The target was a DUF1428 domain-containing protein from Bacillaceae.

Target sequence: MAHLLVYLYKIKPEAKEKFLEISAKTNKKFQEYGGVTEQIFKLSPSSKNYGISLIPEKLDVKEDEELWIGLLHFQSEEHVRITMEDFDSDKEVNELLNEFVAHVAPLDHILFGEFVSEHTTIKR

Starting nanobody (VHH), numbered sequentially along the chain: QVQLVESGGGLVQAGGSLRLSCAASGSNLINFLRGWYRQAPGKQRELVAAILGDGAIKYADSVKGRFTLSRDNAKNTVYLQMNSLKPEDTAVYYCNVEGFLSYWGQGTQVTVSS

The two are predicted to dock like this:
Amino acid sequence: MAHLLVYLYKIKPEAKEKFLEISAKTNKKFQEYGGVTEQIFKLSPSSKNYGISLIPEKLDVKEDEELWIGLLHFQSEEHVRITMEDFDSDKEVNELLNEFVAHVAPLDHILFGEFVSEHTTIKR
Amino acid sequence: QVQLVESGGGLVQAGGSLRLSCAASGSNLINFLRGWYRQAPGKQRELVAAILGDGAIKYADSVKGRFTLSRDNAKNTVYLQMNSLKPEDTAVYYCNVEGFLSYWGQGTQVTVSS
Repeated sequence: MAHLLVYLYKIKPEAKEKFLEISAKTNKKFQEYGGVTEQIFKLSPSSKNYGISLIPEKLDVKEDEELWIGLLHFQSEEHVRITMEDFDSDKEVNELLNEFVAHVAPLDHILFGEFVSEHTTIKR
Repeated sequence: QVQLVESGGGLVQAGGSLRLSCAASGSNLINFLRGWYRQAPGKQRELVAAILGDGAIKYADSVKGRFTLSRDNAKNTVYLQMNSLKPEDTAVYYCNVEGFLSYWGQGTQVTVSS
């Protein structure tokens, strides 16, 4: 079954450039280890809610923060495990995570969920 | 591979002290969540102390004021200073590090005799 890893990032606008710089470097490692890419999107300043709740309202996103989403598509749980084992063991990756915490946002500003496909394979 | 090595366990009399160490190798995970858990015979594993995502330290109520969690980032090591030990503190103590995956040490035995 396909796995979708979802990261929601609450970051300040002044950290945007560093966030994107780090994301580009970690994506080279995701490509190397798993052949996957974290797709990064910034939340659009849109009032369209179609009668349902908006994400920033539920996630305590501060007025001086921006919300970003990162999406990683994996073919299976094993694909996630193998990729992330290599990622966690990479010294350069760990230095990038230290830079993230030092210059972008603390870890409690990141929300994570792992979703599993019930009927379709999600492929990138 | 990320590997965790605990040390510092042993046998100590009630009222004594021990200092546990957890050294991480294979990567520098300084800013990931790090903590100590323990499991006594016949009981579930429980949190003892952990560094949270915002850098704050949480302690189990049963150890507050007696145990102190600290870290040495240069050595990629987390310490648990255990003072005023009680027989109820007897357990296997496990180090935990949360990267993109969860990593656990093999555990170190702490035995407190009366």

Every structure and every effect on binding described here came from computation, not experiment.

In design 1, Leu29→Asp/Gly53→Asn/Gly99→Lys seemed to leave predicted affinity about intact. In CDR1, Asp29 hydrogen-bonded to target Asn94, and in CDR2, Asn53 rested against target loop residues Leu107 and Asp108, which glycine had only grazed. In CDR3, Lys99 hydrogen-bonded to target Asn94 and the backbone of target Asp88. These added contacts brought no clear advantage, so the starting nanobody remained the current lead.

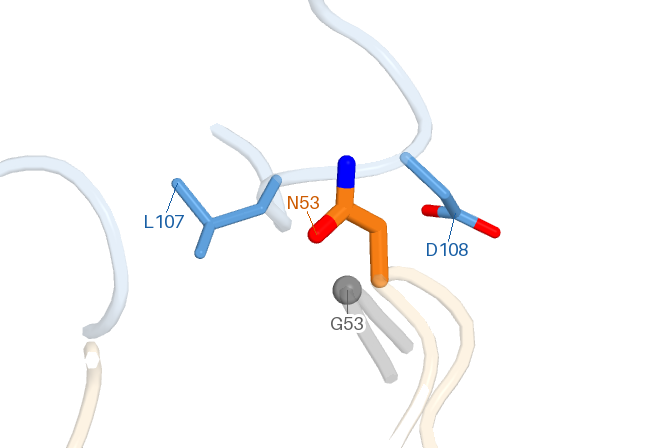
Gly53→Asn beside target Leu107 and Asp108, with the old side chain in gray, the new one in orange and target residues in blue. The close-ups each come from a single predicted structure, whose polar contacts are dashed; a bond that most other predictions lack is treated as absent in the text.

Design 2 combined Ile30→Phe/Gly53→Asn/Gly99→Lys, and predicted binding improved. Asn53 and Lys99 made the same contacts as in design 1, while Phe30 in CDR1 packed against target Asn98, which isoleucine had scarcely reached. The backbone of binder Asn28 also gained a hydrogen bond to that residue. The comparison suggested a benefit from the larger aromatic side chain, although the two designs also differed at position 29. Design 2 became the current lead.

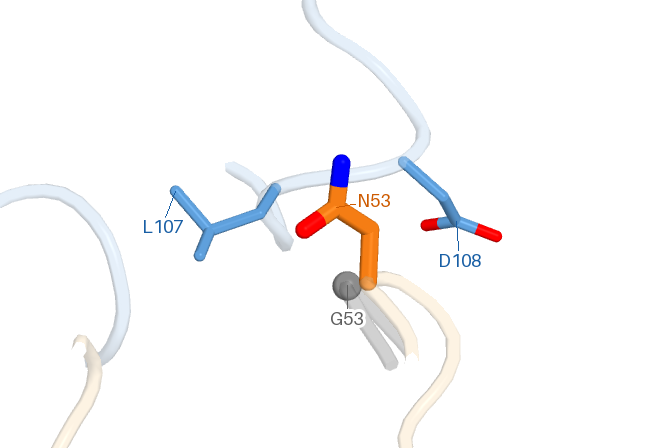
Gly53→Asn in design 2, with target Leu107 and Asp108.

In design 3, Gly26→Trp/Ser27→Thr/Leu29→Asn was predicted to be roughly neutral for binding. Within CDR1, Trp26 lay across target Ser89, Asp90 and Lys91, replacing a backbone hydrogen bond to Lys91, and Thr27 kept serine's hydrogen bond to target Asn94. Asn29 made less contact than leucine had, and binder Phe30 left target Asn98. Gains and losses may have cancelled, and the changes were not kept.

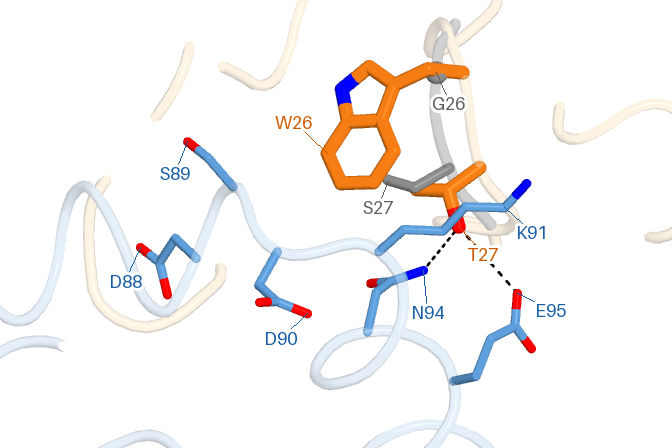
Ser27→Thr and Gly26→Trp, with target Ser89, Asp90, Lys91 and Asn94.

In design 4, the Leu29→Asp/Asn31→Ile/Arg34→Met variant, modelled binding was much stronger than in the current lead. The Asp29 backbone hydrogen-bonded to target Asn94 and Asn98, although its carboxylate lay near the like charge of target Glu95. Ile31 gave up asparagine's contacts with target Asn98 and Val101, and Met34 made no lasting contact.

Binder Phe30, meanwhile, gained a backbone hydrogen bond to target Asn94 and packed against both Asn94 and Leu97, taking over the latter from binder Phe32. CDR1 may therefore have settled more favorably on the target helix, though no single change could be credited. All three were carried forward.

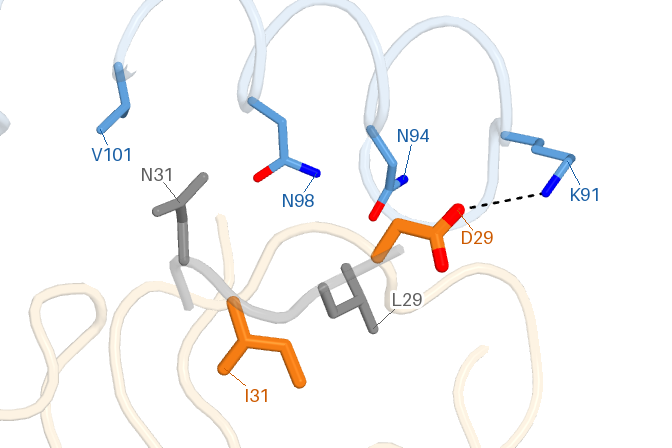
Leu29→Asp and Asn31→Ile, with target Lys91, Asn94, Asn98 and Val101.

Adding Ser27→Thr/Phe30→Leu/Tyr103→His in design 5 was expected to make binding much weaker. Phe30 had spanned target Asn94, Leu97, Asn98, Val101 and Leu107, whereas leucine kept the backbone hydrogen bond but packed only against Leu97. Thr27 lost contact with target Ser89, and His103 in CDR3 still hydrogen-bonded to target Asp88 without packing against it. Loss of the broad phenyl surface was a plausible cause, but was not isolated. Design 4 remained the current lead.

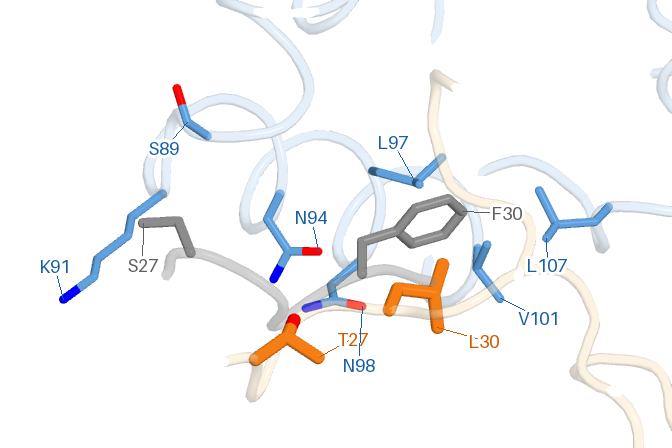
Phe30→Leu and Ser27→Thr, with target Ser89, Asn94, Leu97, Asn98, Val101 and Leu107.

In design 6, Phe30→Ile/Lys99→Met/Leu101→Tyr seemed to diminish predicted affinity. Ile30 reached only target Asn94 and Leu97. Met99 still lay against target Asp88 but, lacking an amino group, lost lysine's hydrogen bonds. In CDR3, Tyr101 gained a hydrogen bond to target Glu77 and gave up contact with Glu85. Neither that bond nor new ones from binder Asn28 appeared to offset the losses, and the design was dropped.

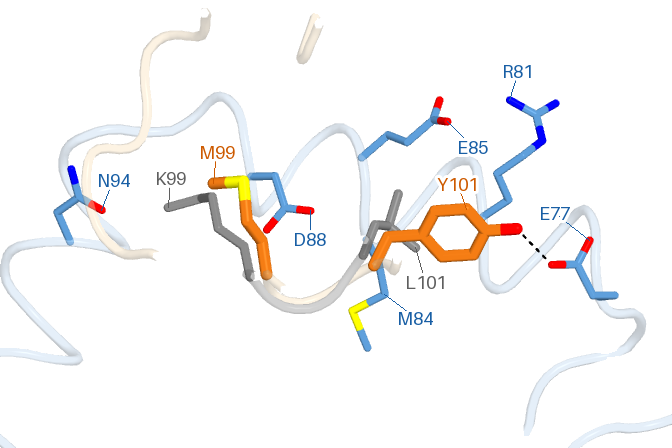
Leu101→Tyr and Lys99→Met, with target Glu77, Arg81, Met84, Glu85, Asp88 and Asn94.

Design 7 introduced Asn28→Thr/Ala56→Ser, and computed binding improved. Asn28 in CDR1 had only brushed target Asn94, and threonine made no persistent contact. Position 56 in CDR2 made none before or after. Binder Tyr103 even lost its packing against target Asp88, so the contacts did not explain the gain. This design became the current lead.

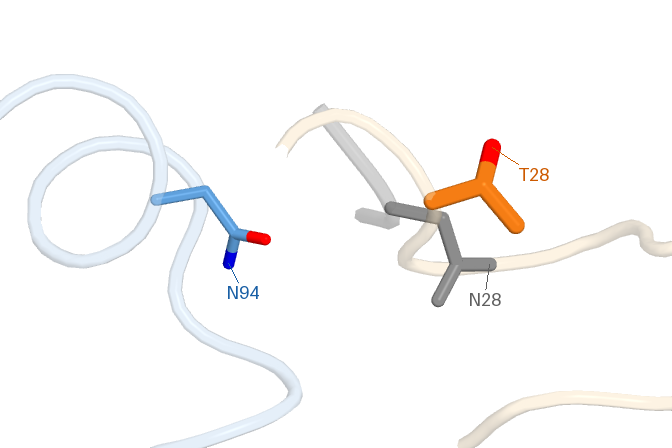
Asn28→Thr, with target Asn94.

In design 8, Phe30→Tyr/Phe100→Thr/Leu101→Ile was predicted to be highly detrimental to binding. In the current lead, Phe100 of CDR3 sat against target Tyr7, Met84, Phe87 and Leu97, a largely hydrophobic patch, and binder Leu101 lay along target Arg81, Met84 and Glu85. The variant could not be placed reliably, leaving its contacts unknown. A small, polar threonine would probably cover that patch poorly, but the other changes may also have contributed. None was retained.

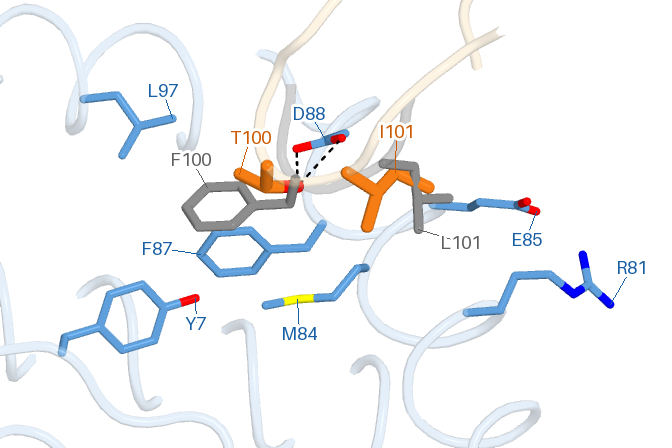
Phe100→Thr and Leu101→Ile, with target Tyr7, Arg81, Met84, Glu85, Phe87 and Leu97.

In design 9, the Phe32→Trp/Phe100→Leu/Leu101→Phe variant, predicted binding was far weaker than in the current lead. Phe32 in CDR1 had touched target Leu107, but no trustworthy arrangement emerged for the new complex. All three positions stayed hydrophobic, which suggested that side-chain size and shape mattered at one or more of them. The current lead was unchanged.

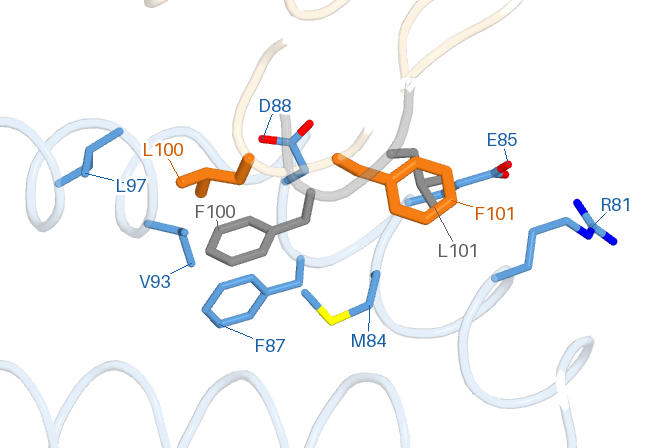
Phe100→Leu and Leu101→Phe, with target Arg81, Met84, Glu85, Phe87, Val93 and Leu97.

Adding Leu33→Ser/Asn53→Tyr/Glu98→Gln in design 10 was expected to weaken binding. Tyr53 kept asparagine's contact with target Leu107, hydrogen-bonded to its backbone and reached target Val101. Binder positions 33 in CDR1 and 98 in CDR3 had no stable contact before or after, yet binder Asp29 and Phe30 lost their backbone hydrogen bonds to the target. An indirect disturbance of CDR1 may have outweighed the new contacts, and the design was set aside.

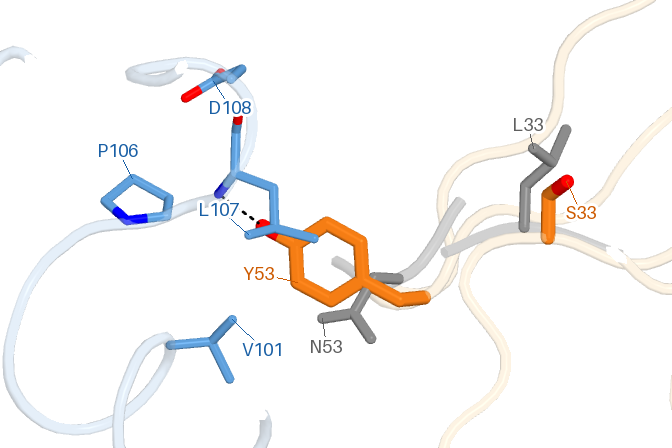
Asn53→Tyr and Leu33→Ser, with target Val101, Pro106, Leu107 and Asp108.

In design 11, Thr28→Ile/Asp29→Leu/Leu33→Met seemed to diminish predicted affinity sharply. Of these CDR1 residues, only Asp29 had engaged the target, lying against Asn94 and bonding through its backbone to Asn98. The variant's placement was too uncertain to assign contacts. Replacing two polar residues with hydrophobic ones may have altered the loop's conformation. Design 7 remained the current lead.

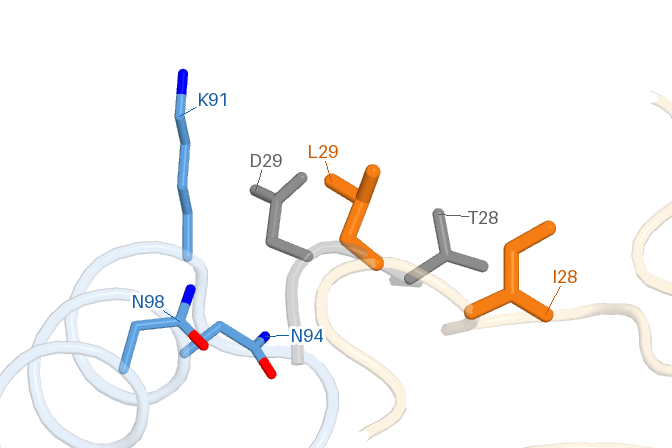
Asp29→Leu and Thr28→Ile, with target Lys91, Asn94 and Asn98.

Design 12 carried Phe30→Ser/Tyr103→Val, and computed binding worsened greatly. No dependable model of the complex resulted. Serine is too small to match phenylalanine's reach from target Asn94 to Leu107, and a valine side chain cannot reproduce tyrosine's hydrogen bond to target Asp88. Either loss could have been responsible, and both changes were discarded.

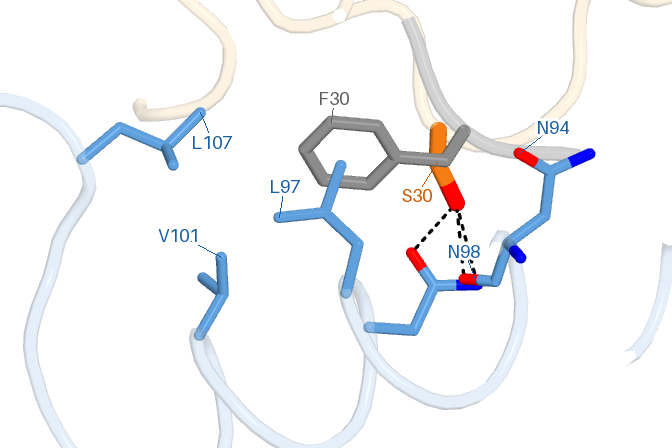
Phe30→Ser, with target Asn94, Leu97, Asn98, Val101 and Leu107.

In design 13, Asp29→Phe/Phe30→Ile/Asn53→Tyr was predicted to be strongly detrimental to binding. Phe29 still touched target Asn94 but lacked the backbone hydrogen bond to Asn98. Ile30 also lost its backbone bond and contacted only target Leu97 and Asn98. Tyr53 again reached target Val101 and Leu107, apparently without compensating for the reduced CDR1 contact. The current lead stood.

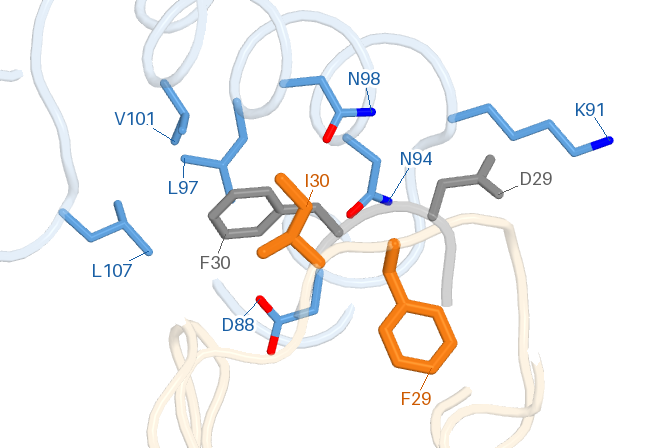
Phe30→Ile and Asp29→Phe, with target Asn94, Leu97, Asn98, Val101 and Leu107.

In design 14, the Leu33→Ala/Leu52→Phe/Asn53→Tyr variant, modelled binding was weaker than in the current lead. Tyr53 added a hydrogen bond to target Asn98 and contact with Val101, while binder positions 33 and 52 remained without lasting contacts. Elsewhere, binder Ser27 left target Ser89, and binder Phe100 left target Tyr7. As in design 10, tyrosine arrived together with a replacement of Leu33, so their effects could not be separated. The changes were not kept.

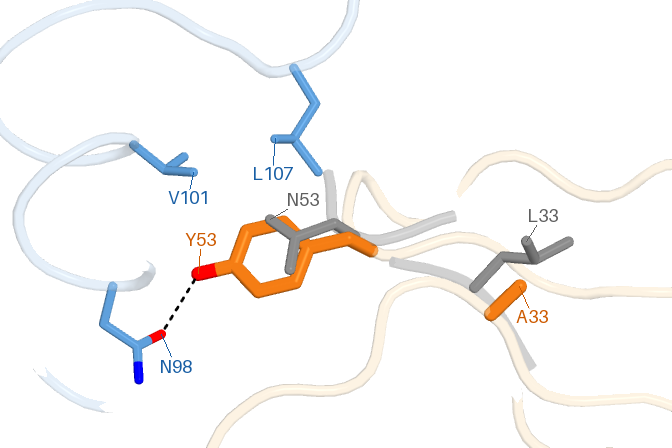
Asn53→Tyr and Leu33→Ala, with target Asn98, Val101 and Leu107.

Adding Asp29→Leu/Asn53→Gly/Lys99→Leu in design 15 was expected to make binding far weaker. Leu29 packed against target Asn94 and Leu97 without the backbone bond to Asn98, Gly53 hardly reached target Leu107, and Leu99 stayed on target Asp88 but lost the hydrogen bond to Asn94. The binder shifted, and its Phe30 also parted from target Asn94. The lost polar contacts may have helped to position the loops. The current lead was retained.

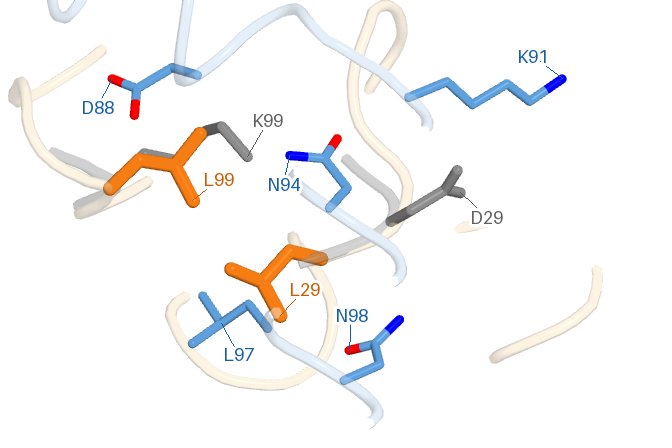
Asp29→Leu and Lys99→Leu, with target Asp88, Lys91, Asn94, Leu97 and Asn98.

In design 16, Phe30→Val/Lys99→Gly/Leu101→Val seemed to diminish predicted affinity greatly. Val30 lost target Asn98, Val101 and Leu107, Gly99 lacked lysine's hydrogen bond to target Asn94, and the shorter binder Val101 no longer reached target Arg81. The backbones of binder residues 29 and 30 bonded instead to that of target Asp88, suggesting that CDR1 had slid toward space vacated by lysine. This design was not adopted.

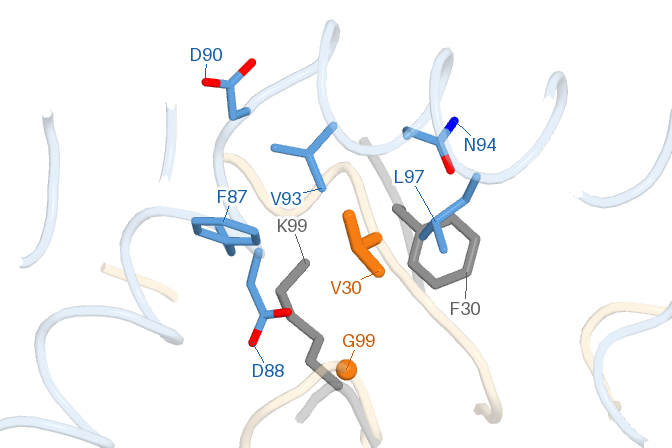
Phe30→Val and Lys99→Gly, with the old binder superimposed on the new pose, beside target Phe87, Asp88, Asn94 and Leu97.

Design 7 was the best overall, with predicted binding far better than that of the starting nanobody. It carried Asn28→Thr/Leu29→Asp/Ile30→Phe/Asn31→Ile/Arg34→Met/Gly53→Asn/Ala56→Ser/Gly99→Lys, and its interface was modelled with confidence.

Final sequence: QVQLVESGGGLVQAGGSLRLSCAASGSTDFIFLMGWYRQAPGKQRELVAAILNDGSIKYADSVKGRFTLSRDNAKNTVYLQMNSLKPEDTAVYYCNVEKFLSYWGQGTQVTVSS

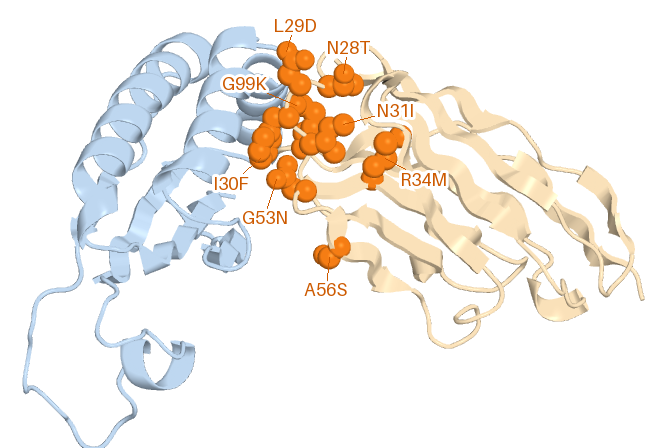
The final complex, with the target in pale blue, the binder in pale orange and side chains that differ from the start as orange spheres.

Overall, the predictions favored a binder that covered the target's helical surface with hydrophobic side chains from CDR1 and CDR3. These were phenylalanine at position 30, spanning target Asn94, Leu97, Asn98, Val101 and Leu107; phenylalanine at 100, against target Tyr7, Met84, Phe87 and Leu97; and leucine at 101, along target Arg81, Met84 and Glu85. Hydrogen bonds framed this packing, linking binder Lys99 and the Phe30 backbone to target Asn94, the binder Asp29 backbone to target Asn98, and binder Tyr103 and the CDR3 backbone to target Asp88. Binder Phe32 and Asn53 covered target Leu107.

The predictions disfavored designs with smaller, nonaromatic residues at position 30, replacements of Phe100 or Leu101, loss of the Lys99 amino group, or hydrophobic residues in place of Asp29 once the other CDR1 changes were present. Designs with Tyr53 or a replaced Leu33 also fared worse, even when they added contacts. Because the changes always came in groups, these preferences were inferences from combinations, best supported at position 30.